The target was a bacterial iron-binding zinc finger CDGSH type domain-containing protein.

Target sequence: MKIKATENGPYLIEVTEAKIIRGGKEEMLSQKTIALCRCGQSSNKPFCDGTHRKCEFKGEVVEIEVK

Starting antibody Fv, with heavy (HC) and light (LC) chains each numbered sequentially: VH: EVQLVESGGGLVQPKGSLKLSCATSGFIFDFYWMHWVRQAPGKDLEWVARIQLESSDYATYYAASVKDRITISRDDSQSMLYLEMNSLRSEDTAMYYCVRDGIFTYPFAMAFWGQGTTLTVSS VL: EIQMTQTTSSLSASLGDRVTISCRASQDVDDEVNWYQQQPDGAVKLLIYYADILESGVPSRFSGSGSGTDYSLTITNLEQEDIATYFCQQSYDDPDTFGGGTKLEIK

All structures and binding outcomes described here were predicted computationally, and none was measured in an experiment.

The first mutant, HC Phe104Trp with HC Pro107Ser, was expected to leave affinity about where it started. HC Trp104 kept the contacts with target Leu29 and Phe47 and the backbone hydrogen bond to target Ala35, but lost target Ile20. HC Ser107 gave up the proline's packing against target Cys48 and Asp49, while HC Phe108 picked up Asp49, perhaps compensating. The starting design remained the running best.

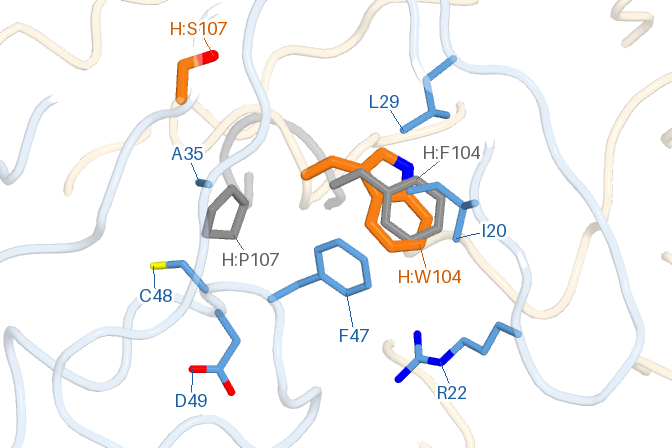
HC Phe104Trp and HC Pro107Ser are shown near target Leu29, Phe47 and Asp49, with old side chains gray, new ones orange and target residues blue. These views use one predicted model apiece and draw its polar contacts as dashes; the text counts only contacts that most of the models share.

The mutant with HC Leu53Glu and HC Thr105Leu was judged equivalent to the running best in predicted binding. HC Glu53 settled against target Asn44, which the leucine had only grazed. HC Leu105 lost target Thr33 but retained Lys32 and the hydrogen bond to Ala35, a main-chain bond that needed no threonine hydroxyl. Neither substitution was kept.

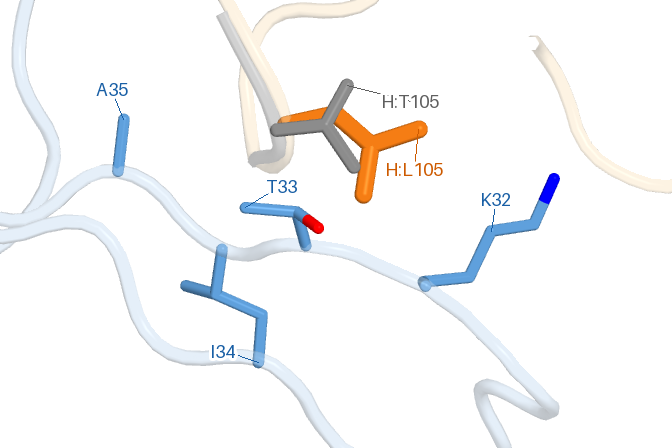
HC Thr105Leu is shown with target Lys32, Thr33 and Ala35.

Predicted affinity after HC Phe108Trp and LC Ser56Arg turned out essentially unchanged. The larger HC ring spread across target Cys48, Asp49 and Gly50, although HC Pro107 lost Asp49. LC Arg56 still hydrogen-bonded to the backbone of target Ser30, resting on that residue instead of Gln31 and Lys32. Gains and losses may have cancelled, and the pair was dropped.

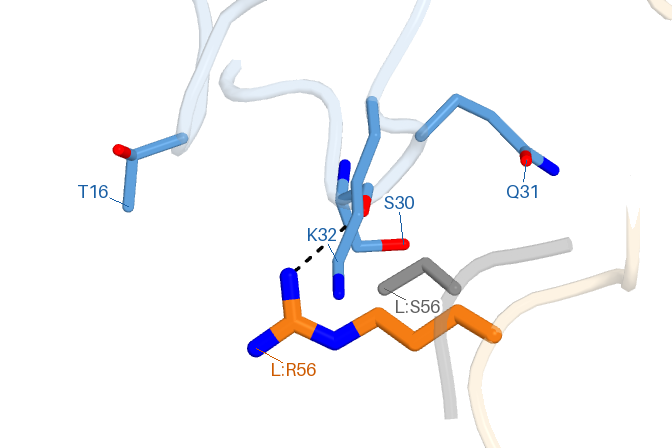
LC Ser56Arg is shown with target Ser30, Gln31 and Lys32.

HC Leu53Val with LC Ile53Gln was modelled as a probably neutral change. Both sat at the rim of the interface: the valine still brushed target Asn44, and the glutamine skimmed target Glu14 and Thr33 where isoleucine had skimmed Leu12 and Thr33. Such light contacts presumably left little to gain or lose. The running best stood.

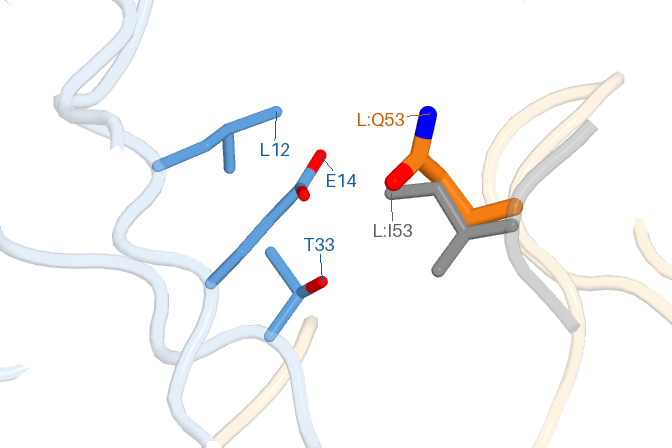
LC Ile53Gln is shown with target Leu12, Glu14 and Thr33.

With HC Phe31Trp and HC Gly102Leu, the predicted interaction benefited. In the first heavy-chain binding loop, CDR-H1, phenylalanine had lain against target Arg22, Lys25 and Glu27; tryptophan also reached Ile20 and Glu26. A broad indole plausibly suited the long carbon stems of these side chains. In CDR-H3, leucine met target Gln31, where glycine had made no lasting contact. Either substitution could have been responsible, and both entered the running best.

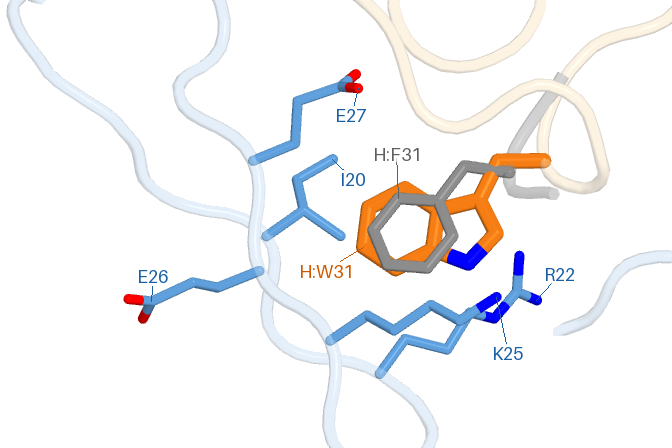
HC Phe31Trp is shown with target Ile20, Arg22, Lys25, Glu26 and Glu27.

HC Tyr32Phe with HC Leu102Ala was expected to leave affinity intact. Removing the tyrosine hydroxyl cost a hydrogen bond to target Glu27, though the ring stayed against it, and alanine lost the leucine's contact with target Gln31. The salt bridge from HC Asp30 to target Lys25 also disappeared. These contacts seemed replaceable, perhaps by the new ones from LC Tyr49 and LC Ile53 to target Thr33. Neither substitution was adopted.

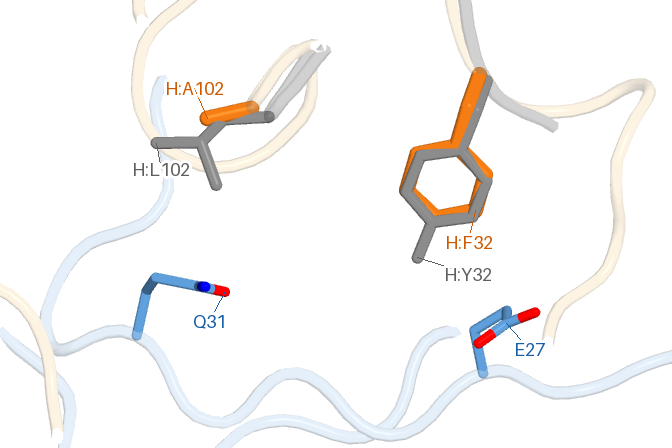
HC Tyr32Phe and HC Leu102Ala are shown with target Glu27 and Gln31.

The HC Ile103Gly and HC Thr105Ser mutant was judged level with the running best in computed binding. Glycine removed only glancing contacts with target Asn44 and Cys48. Serine, which shares threonine's hydroxyl, remained against target Gln31 and still hydrogen-bonded to the Thr33 backbone, which may explain the tolerance. The pair was set aside.

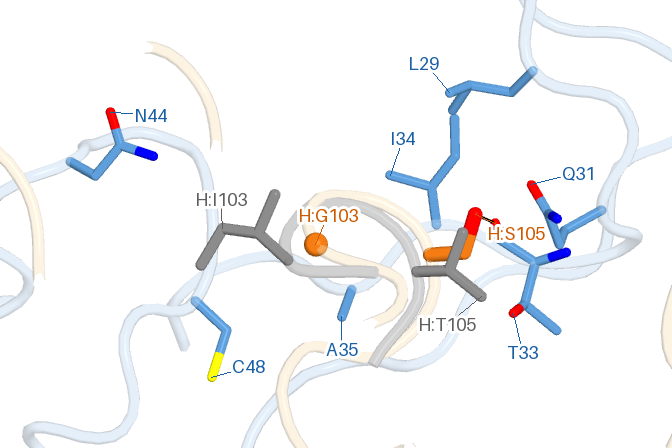
HC Thr105Ser and HC Ile103Gly are shown with target Gln31, Thr33, Asn44 and Cys48.

Modelled affinity following HC Thr105Ile and HC Phe108Tyr came out lower. Isoleucine still touched target Gln31 and Thr33, but had no hydroxyl to offer the Thr33 backbone. HC Tyr108 lay against target Arg53 rather than Asp49 and Gly50. Either the missing hydrogen bond or the relocated ring could have mattered, and both substitutions were discarded.

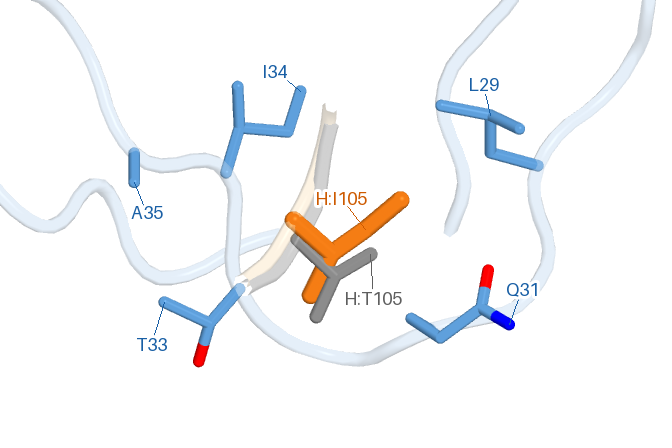
HC Thr105Ile is shown with target Gln31, Thr33 and Ala35.

HC Ser55Tyr with LC Ser56His probably made a worse binder, according to the prediction. In CDR-H2, tyrosine traded serine's hydrogen bond to the backbone of target Ser43 for packing against Ser43 and Asn44. LC His56 preserved the existing contacts with target Ser30. That pointed tentatively to the bulky tyrosine, although HC Phe104 also lost target Ile20 and HC Phe108 lost target Asp49. The running best was retained.

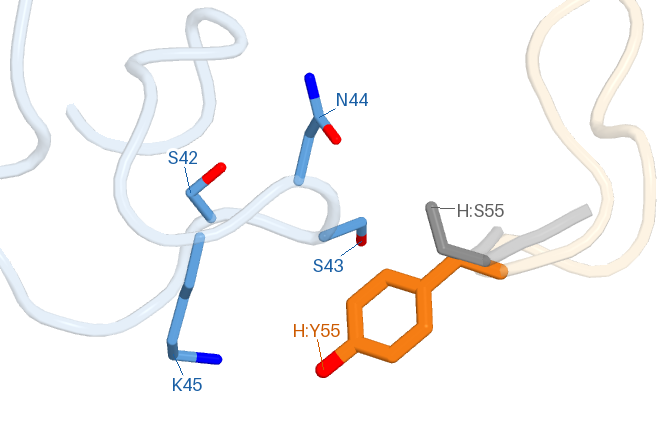
HC Ser55Tyr is shown with target Ser43 and Asn44.

With HC Ile28Thr and HC Tyr32Asn, the modelled interaction improved. Threonine kept the contact with target Lys25 and the main-chain bond to Glu27, and replaced nonpolar packing against that acidic residue with a side-chain hydrogen bond. Asparagine surrendered the tyrosine's hold on target Glu27. Meanwhile, HC Ile103 gained target Leu29 and a backbone bond to Gln31, and HC Thr105 exchanged packing for further hydrogen bonding to target Thr33. Better polar pairing may have helped, and both substitutions were carried forward.

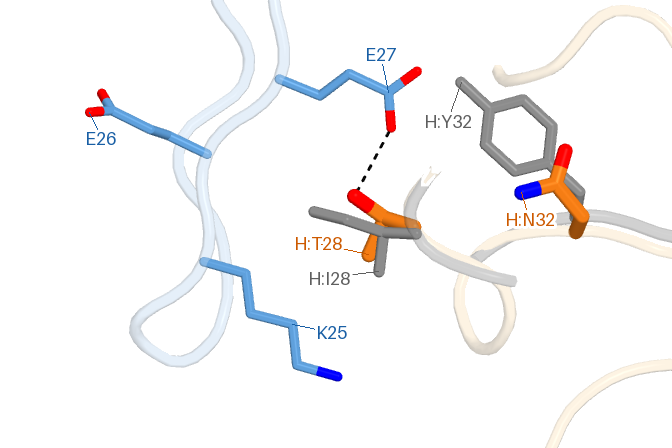
HC Ile28Thr and HC Tyr32Asn are shown with target Lys25, Glu26 and Glu27.

LC Leu54Trp with LC Asp94Glu was expected to make little difference to affinity. Tryptophan only brushed target Lys32, as leucine had, and neither acid at LC position 94 engaged the target consistently. The extra size apparently found no partner, and neither substitution was kept.

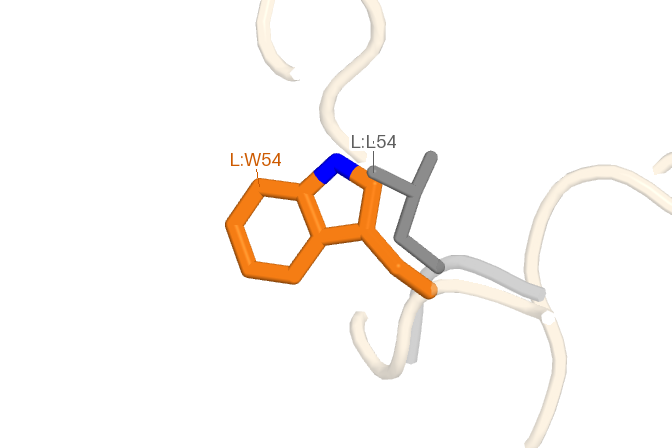
LC Leu54Trp is shown with no target residue near enough to draw.

The mutant carrying HC Ile103Gly and HC Phe108Pro was judged comparable to the running best in predicted binding. Glycine preserved the main-chain hydrogen bond to target Gln31 but lost Leu29, and proline lost the ring's contact with target Asp49. Neighbours seemed to cover for them, as HC Phe104 took up target Leu29 and HC Tyr106 reached target Asp49. The running best did not change.

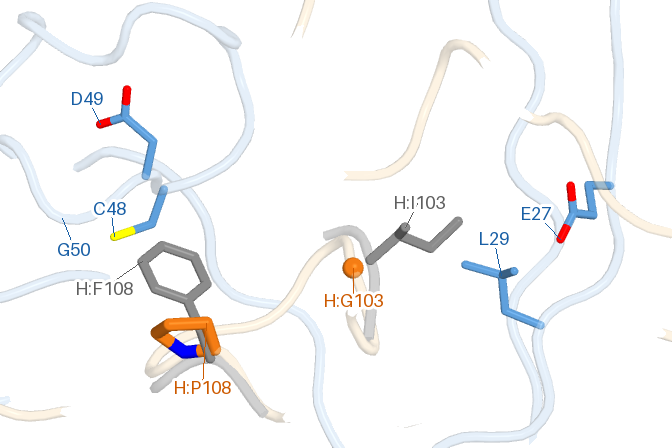
HC Ile103Gly and HC Phe108Pro are shown with target Leu29 and Asp49.

Predicted affinity after HC Trp31Leu and LC Ile53Trp turned out far lower. HC Trp31 had covered target Ile20, Arg22 and Lys25 through Glu27, while LC Ile53 had rested against target Lys32. The mutant could not be placed reliably on the target, so no new contacts were available to explain the drop. Loss of the broad HC ring and crowding by the LC tryptophan were both possible causes. The pair was rejected.

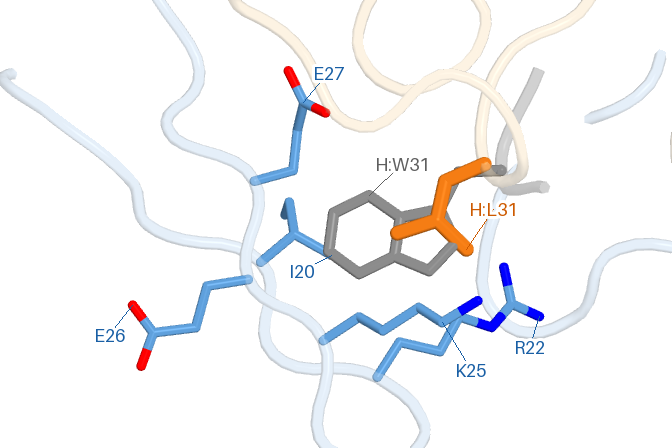
HC Trp31Leu is shown with target Ile20, Arg22, Lys25 and Glu27.

HC Thr105His with HC Tyr106His was computed to give what was probably a far worse binder. HC His105 touched target Lys32 but lost threonine's hydrogen bonds to Thr33. HC Tyr106 had nestled among target Pro10, Cys48, Gly50 and His52 and hydrogen-bonded to Arg53; the smaller, more polar histidine instead met target Leu12, Ala35 and the Thr33 backbone. HC Ile103 lost its contacts too, suggesting that the loop had shifted. Neither substitution survived.

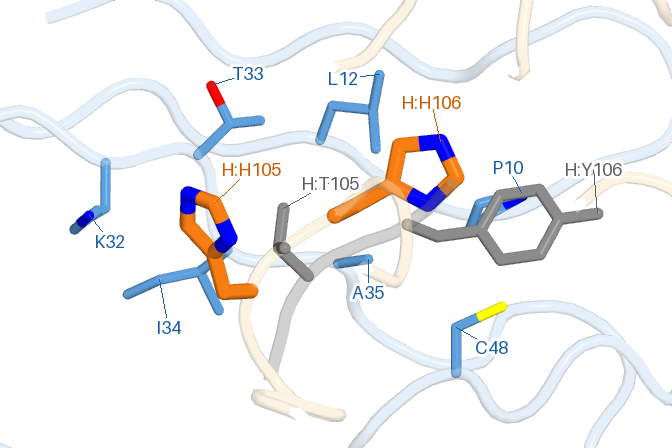
HC Tyr106His and HC Thr105His are shown with target Pro10, Leu12, Lys32, Thr33 and Ala35.

With HC Asp30Thr and HC Phe104Asp, the predicted interaction suffered. Threonine could not maintain the salt bridge to target Lys25. HC Asp104 lost the ring's contacts with target Ile20 and Phe47 and the backbone bond to Ala35, and brought negative charge near target Glu27. Since that salt bridge had vanished earlier without penalty, placing an acid at a hydrophobic patch seemed the likelier cause. Both substitutions were dropped.

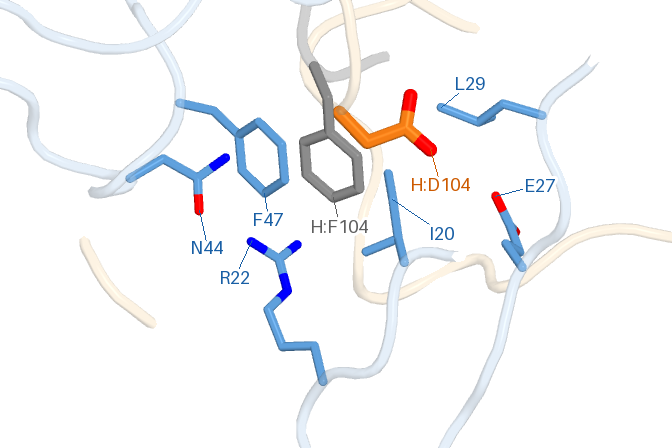
HC Phe104Asp is shown with target Ile20, Glu27 and Phe47.

HC Leu53Ala with HC Arg100Ser was expected to lower affinity sharply. Alanine lost only a faint contact with target Asn44, whereas serine removed the salt bridge that HC Arg100 made with target Glu27 in the running best. HC position 53 had tolerated glutamate and valine, so the lost positive charge was the more plausible cause, though it was not tested alone. The running best stood.

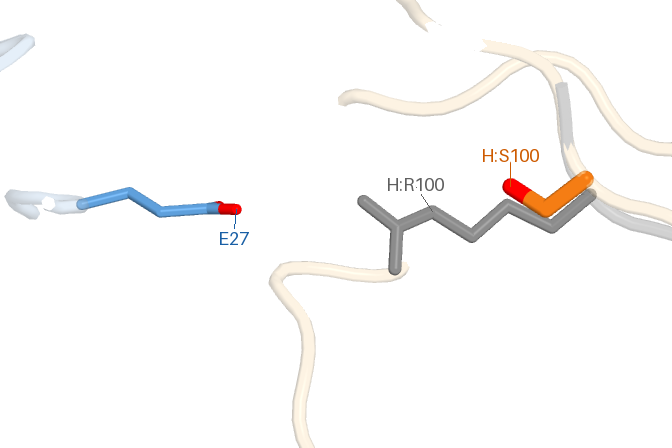
HC Arg100Ser is shown with target Glu27.

The HC Asn32Tyr and LC Glu55Gln mutant was judged better than the running best in predicted binding. The restored tyrosine again lay against target Glu27 and hydrogen-bonded to it, now alongside HC Thr28. This suggested that the earlier gain had not depended on asparagine. LC position 55 made no stable contact before or after, although removing its charge could have helped indirectly. Both substitutions joined the running best.

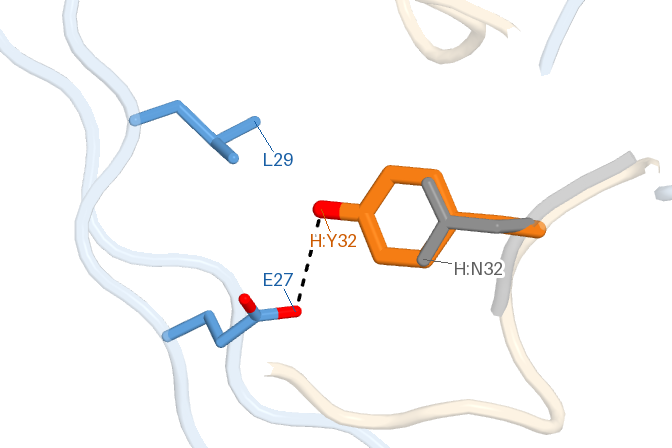
HC Asn32Tyr is shown with target Glu27 and Leu29.

Computed affinity following HC Thr28Arg and HC Phe108Leu came out far lower. Arginine bonded to the backbone of target Glu26, but lost threonine's side-chain bond to Glu27 and put positive charge beside target Lys25, whose salt bridge to HC Asp30 disappeared. Leucine left target Asp49 and only grazed Arg53. Because a mutant with proline at HC position 108 had been tolerated, the arginine seemed more likely to be responsible. Neither substitution was kept.

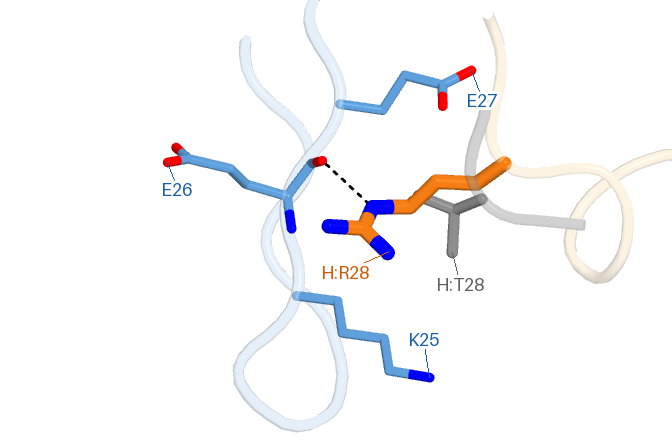
HC Thr28Arg is shown with target Lys25, Glu26 and Glu27.

The best design overall carried HC Ile28Thr, HC Phe31Trp, HC Gly102Leu and LC Glu55Gln, with HC Tyr32 restored. It was predicted to bind far better than the starting design, with moderate confidence in the modelled interface.

Final sequences: VH: EVQLVESGGGLVQPKGSLKLSCATSGFTFDWYWMHWVRQAPGKDLEWVARIQLESSDYATYYAASVKDRITISRDDSQSMLYLEMNSLRSEDTAMYYCVRDLIFTYPFAMAFWGQGTTLTVSS VL: EIQMTQTTSSLSASLGDRVTISCRASQDVDDEVNWYQQQPDGAVKLLIYYADILQSGVPSRFSGSGSGTDYSLTITNLEQEDIATYFCQQSYDDPDTFGGGTKLEIK

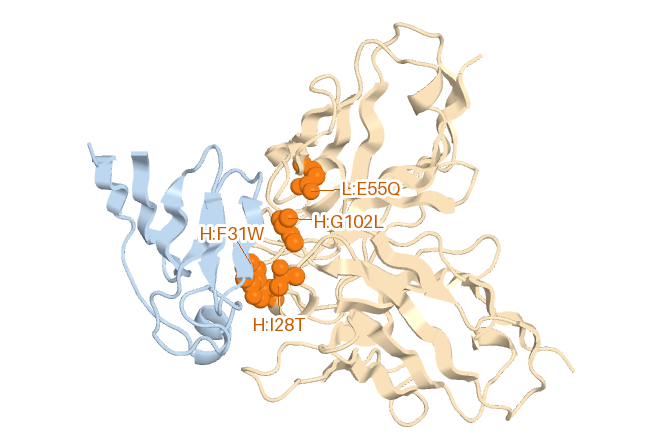
The final complex is shown with the target pale blue, the binder pale orange and side chains that differ from the start as orange spheres.

The predictions favored an interface carried mainly by CDR-H1 and CDR-H3, although paired substitutions left each residue's role an inference. Around target Glu27, they favored hydrogen-bond donors and positive charge: a small hydroxyl side chain at HC 28, tyrosine at HC 32 (where phenylalanine was tolerated) and arginine at HC 100. They also favored a broad aromatic at HC 31 over target Ile20, Arg22 and Lys25, and phenylalanine or tryptophan at HC 104 against target Leu29 and Phe47. In the improved designs, threonine or serine at HC 105 suited target Thr33, tyrosine at HC 106 fitted beside target Pro10 and His52, and serine at HC 55 reached the backbone of target Ser43.

The predictions argued against positive charge at HC 28, an acid at HC 104, removal of HC Arg100, smaller side chains at HC 31 or HC 106, and bulky rings at HC 55 or LC 53. Larger side chains at the fringe positions LC 54 and LC 94 brought no predicted benefit.